The target was the bacterial phosphoribosylformylglycinamidine synthase subunit PurS.

Target sequence: MARVVVDVMLKPEILDPQGQAIAGACSRLGFEGIEQVRQGKRFEVEVEGAVDEAKLADVRRLAETLLANTVIEEYSVRVED

Starting binder sequence: GLRQLLLYLAESVRSAGFPNWEEIAEDYAEAIEETVERYAEEDEGSEERRERIRELGEDFKERYEDEDDPEEVADGLEELAERVAAQ

Folding the sequences together gives this model.
């Protein structure tokens, strides 16, 4: 079994209101040096067999179809051993 | 657009299950007002339309800045999305 990780985040040009609110709370609670917080979703995709280029293409298609709203989100894919 | 983003944010608030919403409630409402203002500045309609959109963001902040229940905030975001779309 191999694991492919898909991270999904709001596009950088879109303000993340919850992240912005968390960063503001950090200042009030005494956490120093916290400049920005952005949240995201992590999907761990377990696949059978080795991860070749064809399998990675399948996972990218999965991400674009079911995991990310590509109008407002972006995603990245990496293999995790 | 702004309506699509606000509906996305409502679902995000519901699914995240943030246990200490009271710690971020005021800042969140302010961030939503800022989001609405940015979209209003880029709106191609009349200045009167842009002003109405800004007012919706200000009204959201006033109504929800002290709201500690994230489910109520999510409901508010859905209402805001519909009101913006009606402009």
């Amino acid at each position: 079994m191999a694991r492919v990780v898909v991270d999904v985040m709001l596009k950088p040009e879109i303000l993340d209101p919850q992240g912005q609110a968390i960063a503001g709370a950090c200042s009030r609670l005494g956490f120093e040096g916290i400049e920005q917080v952005r949240q995201g979703k992590r999907f761990e995709v377990e696949v059978e067999g080795a991860v070749d280029e064809a399998k990675l293409a399948d996972v990218r298609r999965l991400a674009e179809t079911l995991l990310a709203n590509t109008v407002i989100e972006e995603y990245s894919v990496r293999v995790e051993d | 657009g702004l309506r699509q983003l606000l509906l996305y944010l409502a679902e995000s608030v519901r699914s995240a299950g943030f246990p200490n919403w009271e710690e971020i409630a005021e800042d969140y409402a302010e961030a939503i007002e800022e989001t609405v203002e940015r979209y209003a500045e880029e709106d191609e309609g009349s200045e009167e339309r842009r002003e109405r959109i800004r007012e919706l963001g200000e009204d959201f902040k006033e109504r929800y800045e002290d709201e500690d229940d994230p489910e109520e905030v999510a409901d508010g975001l859905e209402e805001l999305a519909e009101r913006v779309a009606a402009q």

All structures and binding outcomes here were predicted by a computer model, not measured.

The first mutant changed binder leucine 9 to tyrosine. In a word, the prediction was "better". Leu9, in the first helix, had rested against target Pro17. Tyrosine kept that contact and added a hydrogen bond to the backbone of target Leu15, which plausibly outweighed two contacts lost elsewhere. This mutant became the template, the design on which further replacements were made.

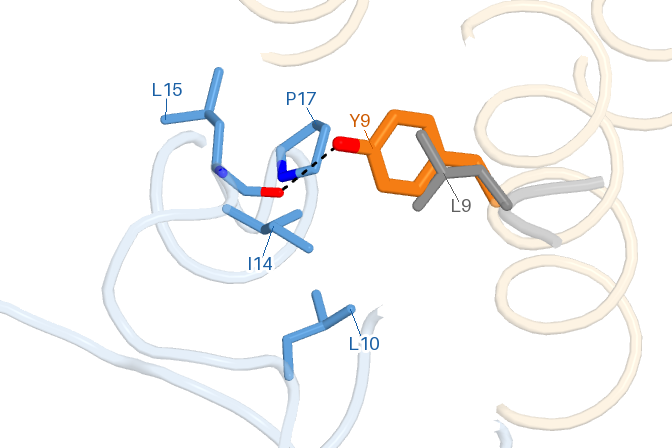
Leucine 9 to tyrosine, with the old side chain gray, the new one orange, and target Leu10, Ile14, Leu15 and Pro17 blue. The close-ups each come from a single predicted structure, whose polar contacts are dashed; the text goes by what most predictions agree on, which may be fewer bonds.

Next came glutamate 26 to lysine, which, from what the model said, likely had no effect on binding. Neither side chain made steady contact with the target from this spot on the second helix, perhaps why reversing the charge mattered so little. The template was kept.

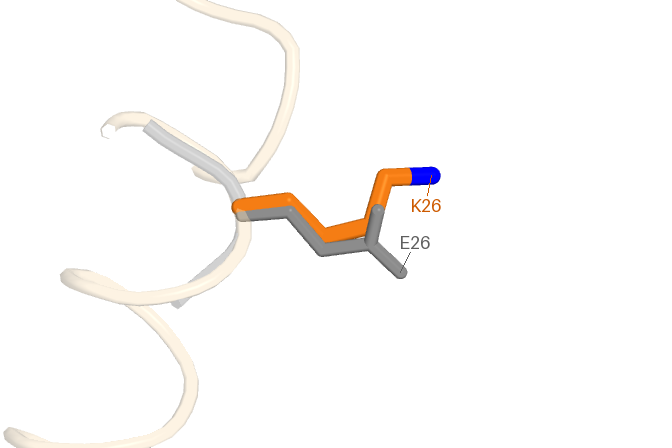
Glutamate 26 to lysine, with no target residue near enough to draw.

Should isoleucine 32 to leucine be adopted, the model suggested, the target would be held about equally tightly. Both isomers lay against target Pro17 from the second helix, so either hydrophobic shape seemed to serve. The template stayed.

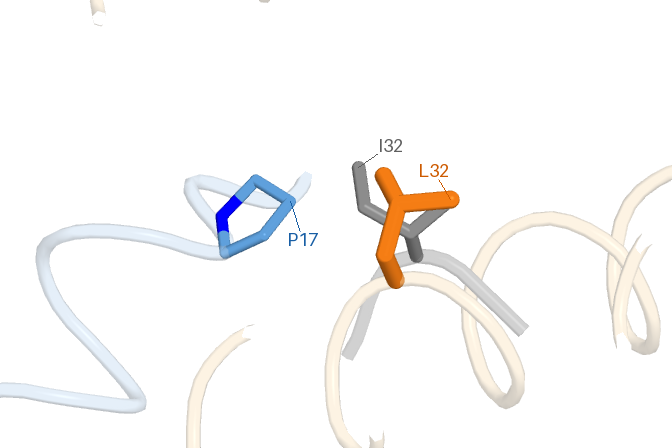
Isoleucine 32 to leucine, beside target Pro17.

Put simply, tyrosine 8 to arginine left the binder predicted to stick much as before. Tyr8, in the first helix, had touched target Leu10, Ile72 and Glu73 and hydrogen-bonded to the glutamate. Arginine formed a salt bridge with Glu73, but lost Leu10 and brought its positive charge near target Lys41. Gains and costs apparently cancelled, and tyrosine stayed.

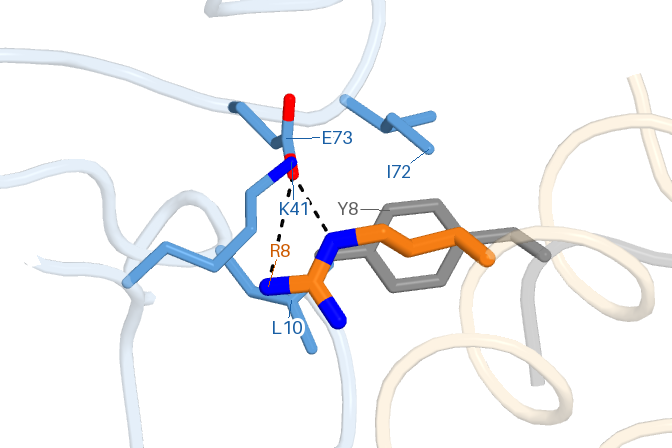
Tyrosine 8 to arginine, among target Leu10, Lys41, Ile72 and Glu73.

Leucine 5 to alanine, together with arginine 38 to asparagine, weakened predicted affinity. Leu5, in the first helix, had packed against target Ile14, while Arg38, in the second, had grazed target Leu15. Neither shorter side chain kept its contact. Lost hydrophobic packing was a plausible cause, although the two effects could not be separated. Both replacements were dropped.

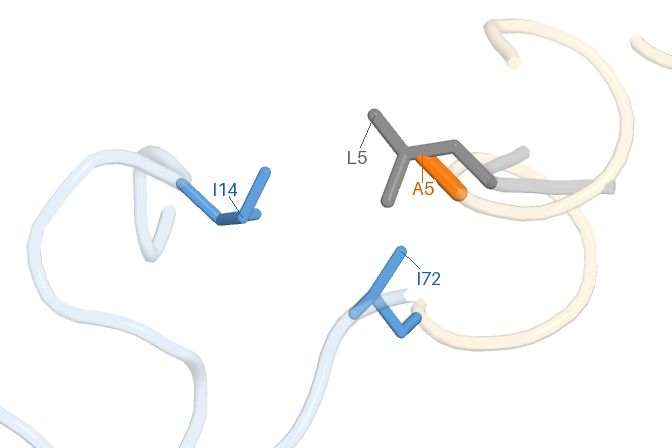
Leucine 5 to alanine, near target Ile14 and Ile72.

A word would not quite sum up glutamate 23 to alanine with isoleucine 32 to arginine: the prediction was "far worse". In the template's second helix, the Glu23 backbone had hydrogen-bonded to target Arg28, and Ile32 had covered target Pro17. The model could not place this mutant reliably, so its contacts were unknown. A bulky, charged residue against proline may have been the trouble, but neither replacement was tested alone, and neither was kept.

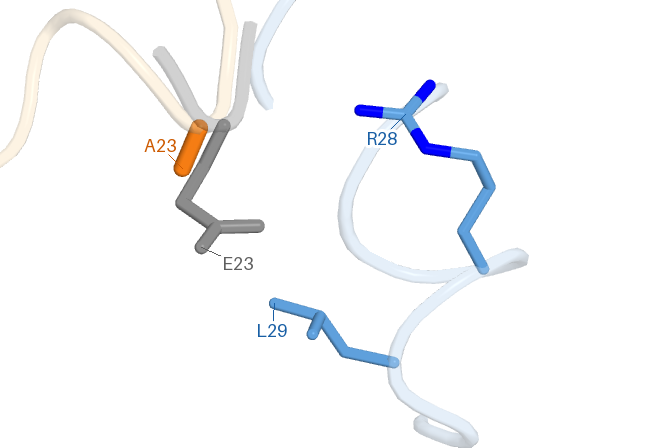
Glutamate 23 to alanine, near target Arg28 and Leu29.

According to the model, isoleucine 24 to leucine plus threonine 35 to serine, both in the second helix, likely enhanced binding. Leu24 met target Ala21 and Ile22 just as isoleucine had, while Ser35 still brushed target Leu15 but no longer Pro17. These contacts did little to explain the gain. Elsewhere, binder Ser12 and Phe18 newly engaged target Gln18, and binder Asp27 reached target Gly24, suggesting a subtle resettling of the interface. This mutant became the template.

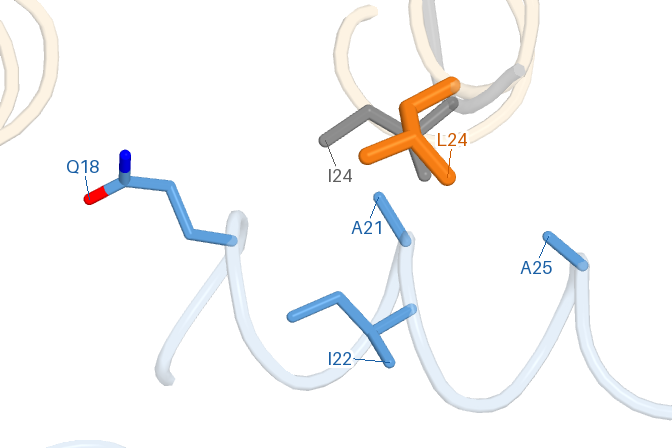
Isoleucine 24 to leucine, with target Gln18, Ala21, Ile22 and Ala25.

Were leucine 5 to glycine adopted, the target was predicted to be held far more weakly. The contact with target Ile14 vanished, and the binder's second helix lost packing against target Leu15, Ala21 and Gly24. Glycine offers no side chain and tends to destabilize helices, so both effects may have contributed. As the earlier alanine mutant had hinted, Leu5 was worth keeping.

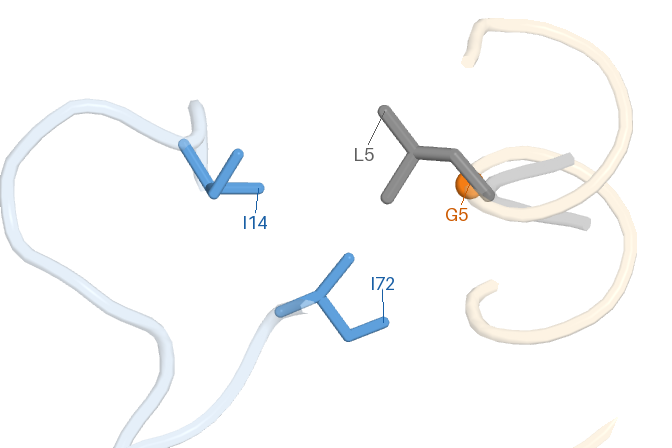
Leucine 5 to glycine, near target Ile14 and Ile72.

In simple terms, proline 70 to glutamate made no real difference to how tightly the binder was expected to stick. This position in the fourth helix had no steady contact with the target before or after, and the template was unchanged.

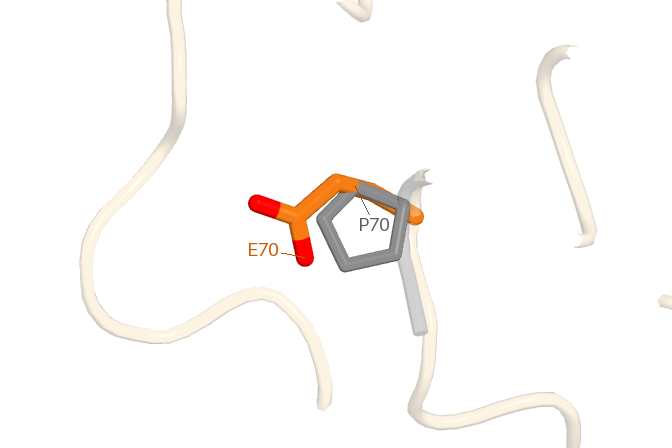
Proline 70 to glutamate, with no target residue within drawing range.

Alanine 16 to isoleucine, arginine 38 to tyrosine and tyrosine 39 to phenylalanine together sharply weakened predicted affinity. Ala16, in the first helix, had lightly touched target Gln18 and Gln39; isoleucine grazed only Gln39. In the second helix, positions 38 and 39 lost their faint contacts with target Leu15 and Ile14, respectively, and binder Glu34 also came away from Leu15. Such small losses did not clearly account for so large a drop. None of the three was kept.

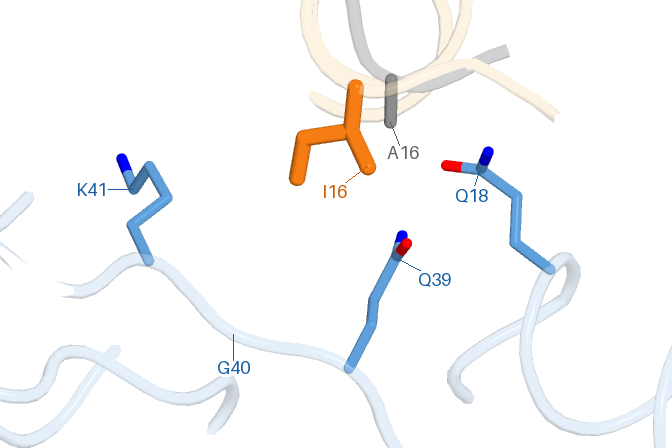
Alanine 16 to isoleucine, with target Gln18, Gln39, Gly40 and Lys41.

For aspartate 27 to tyrosine, the model's one-word verdict was "better". Asp27, in the second helix, had touched target Ala21 and Gly24 and formed a salt bridge with target Arg28. Tyrosine spread across Ala21, Gly24, Ala25 and Arg28, and hydrogen-bonded to the arginine. Small residues leave a flat patch on a helix, and covering it with a ring was apparently worth more than the charge pair. This mutant became the template.

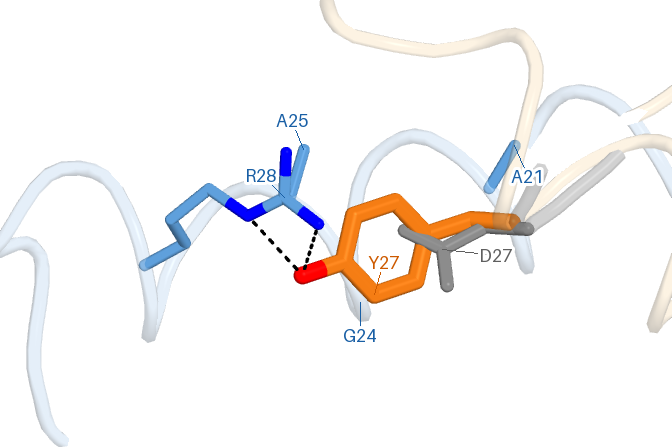
Aspartate 27 to tyrosine, against target Ala21, Gly24, Ala25 and Arg28.

Going by the model, alanine 25 to arginine with glutamate 71 to aspartate likely diminished binding. These positions, in the second and fourth helices, made no steady target contact in either form. Hydrogen bonds from binder Ser12 to target Gln18 and from binder Tyr27 to target Arg28 disappeared, so the effect was presumably indirect. The template stood.

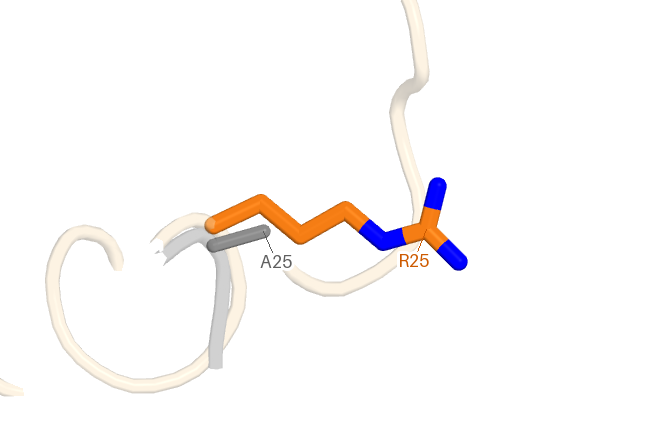
Alanine 25 to arginine, with no target residue close enough to show.

If valine 13 to phenylalanine and alanine 16 to threonine were adopted, the predicted hold on the target would be weaker. Both first-helix positions had only skimmed target Gln18. Phe13 now pressed against it, and Thr16 grazed both Gln18 and target Gln39. However, binder Ser12 lost its backbone hydrogen bond to Gln18, and binder Leu24 left target Ala21. One or both larger side chains may have displaced their neighbors, and the pair was discarded.

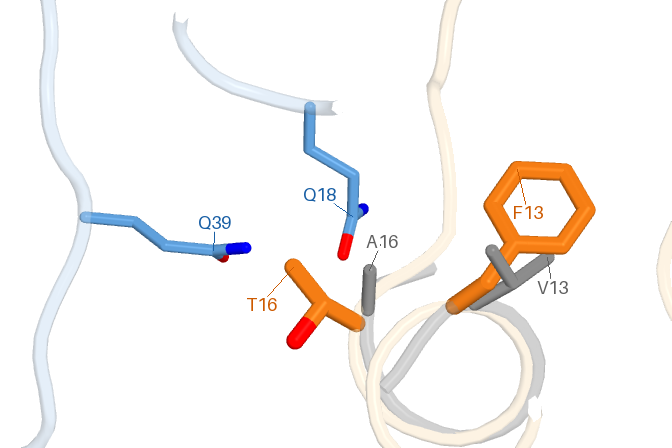
Valine 13 to phenylalanine and alanine 16 to threonine, beside target Gln18 and Gln39.

Plainly put, tyrosine 8 to tryptophan with alanine 16 to leucine made the binder stick far less tightly in the prediction. Trp8 preserved tyrosine's contacts with target Leu10, Ile72 and Glu73, including the hydrogen bond. Leu16 leaned on target Gln39 instead of Gln18, and binder Ser12 switched its hydrogen bonding the same way. Every mutant that enlarged Ala16 had fared poorly, suggesting limited room there, although each carried other replacements. The template was retained.

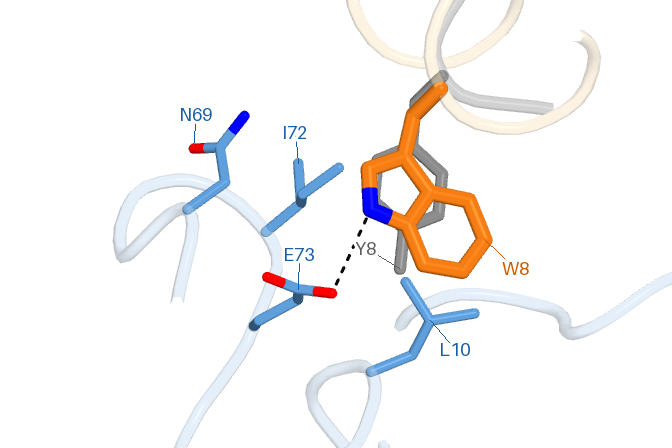
Tyrosine 8 to tryptophan, among target Leu10, Asn69, Ile72 and Glu73.

The combination of valine 13 to leucine, phenylalanine 18 to tyrosine and asparagine 20 to leucine improved predicted affinity. Where Val13 had skimmed target Gln18, the Leu13 backbone hydrogen-bonded to it, while the equivalent bond from binder Ser12 was lost. In the loop after the first helix, Tyr18 kept phenylalanine's packing against target Gln18 and Ile22 and added a hydrogen bond to Gln18. Position 20, in the same loop, still made no steady contact. Better pairing of the glutamine's amide may have helped, though no single replacement could take the credit. All three entered the template.

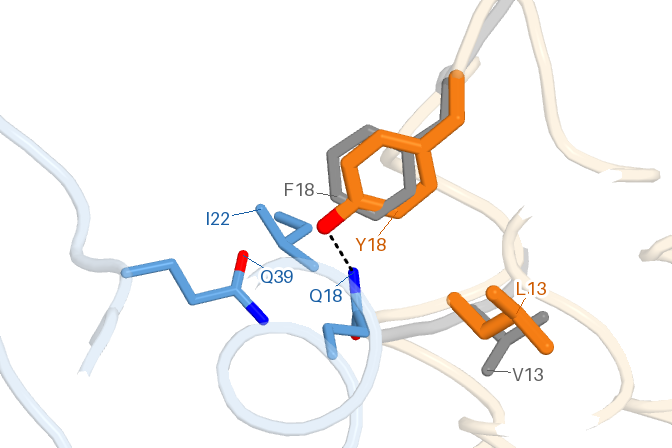
Phenylalanine 18 to tyrosine and valine 13 to leucine, with target Gln18, Ile22 and Gln39.

Summed up briefly, tyrosine 9 to lysine, glutamate 23 to phenylalanine and glutamate 34 to valine were together predicted to be far worse. No dependable bound structure emerged. In the template, Tyr9 had engaged target Pro17 and the Leu15 backbone. Glu23 had formed a salt bridge with target Arg28 and touched target Leu29, while Glu34 had packed against target Leu15 and hydrogen-bonded to target Gln20. Disturbing three polar anchors at once was probably too much, and the template stayed.

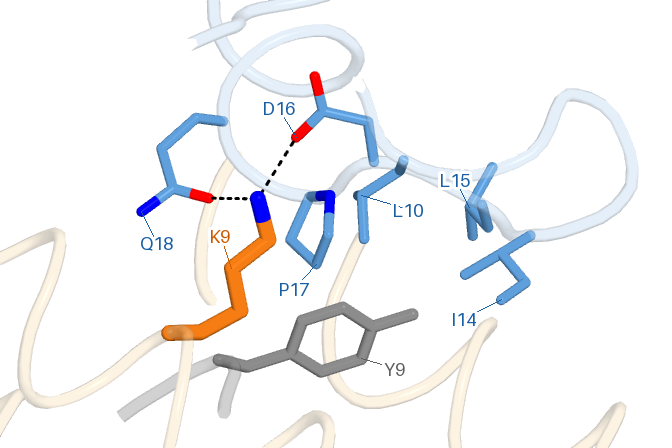
Tyrosine 9 to lysine, near target Leu10, Ile14, Leu15, Asp16, Pro17 and Gln18.

The best design was therefore the template carrying Tyr9, Leu13, Tyr18, Leu20, Leu24, Tyr27 and Ser35. It had a confidently modelled interface and far better predicted binding than the starting binder.

Final binder sequence: GLRQLLLYYAESLRSAGYPLWEELAEYYAEAIEESVERYAEEDEGSEERRERIRELGEDFKERYEDEDDPEEVADGLEELAERVAAQ

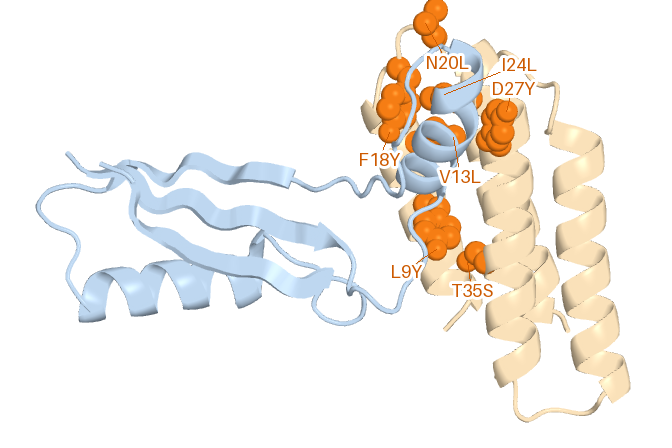
The final complex, with the target pale blue, the binder pale orange, and side chains that differ from the start as orange spheres.

Against PurS, the predictions favored hydrophobic packing combined with well-placed hydrogen bonds. On the binder's first helix, that meant leucine at 5 against target Ile14, tyrosine or arginine at 8 beside target Ile72 and Glu73, and tyrosine at 9 reaching the target's Leu15 backbone. Target Gln18 was best served in a design where binder Ser12, Tyr18 and the backbone at 13 all hydrogen-bonded to it.

On the second helix, the predictions favored tyrosine at 27 over the target's flat Ala21, Gly24 and Ala25 patch, and isoleucine or leucine at 32 against target Pro17. Binder Leu24, Tyr28 and Ala31 completed the packing along that target helix. Glutamates at 23 and 34, facing target Arg28 and Gln20, looked worth preserving, though neither was tested alone.

The clearest thing to avoid was stripping away the Leu5 side chain. Mutants that enlarged Ala16, replaced Arg38 or put a charge at 9 or 32 also lost predicted affinity, always alongside other changes. Replacements at positions with no steady target contact, when tried alone, brought no predicted gain.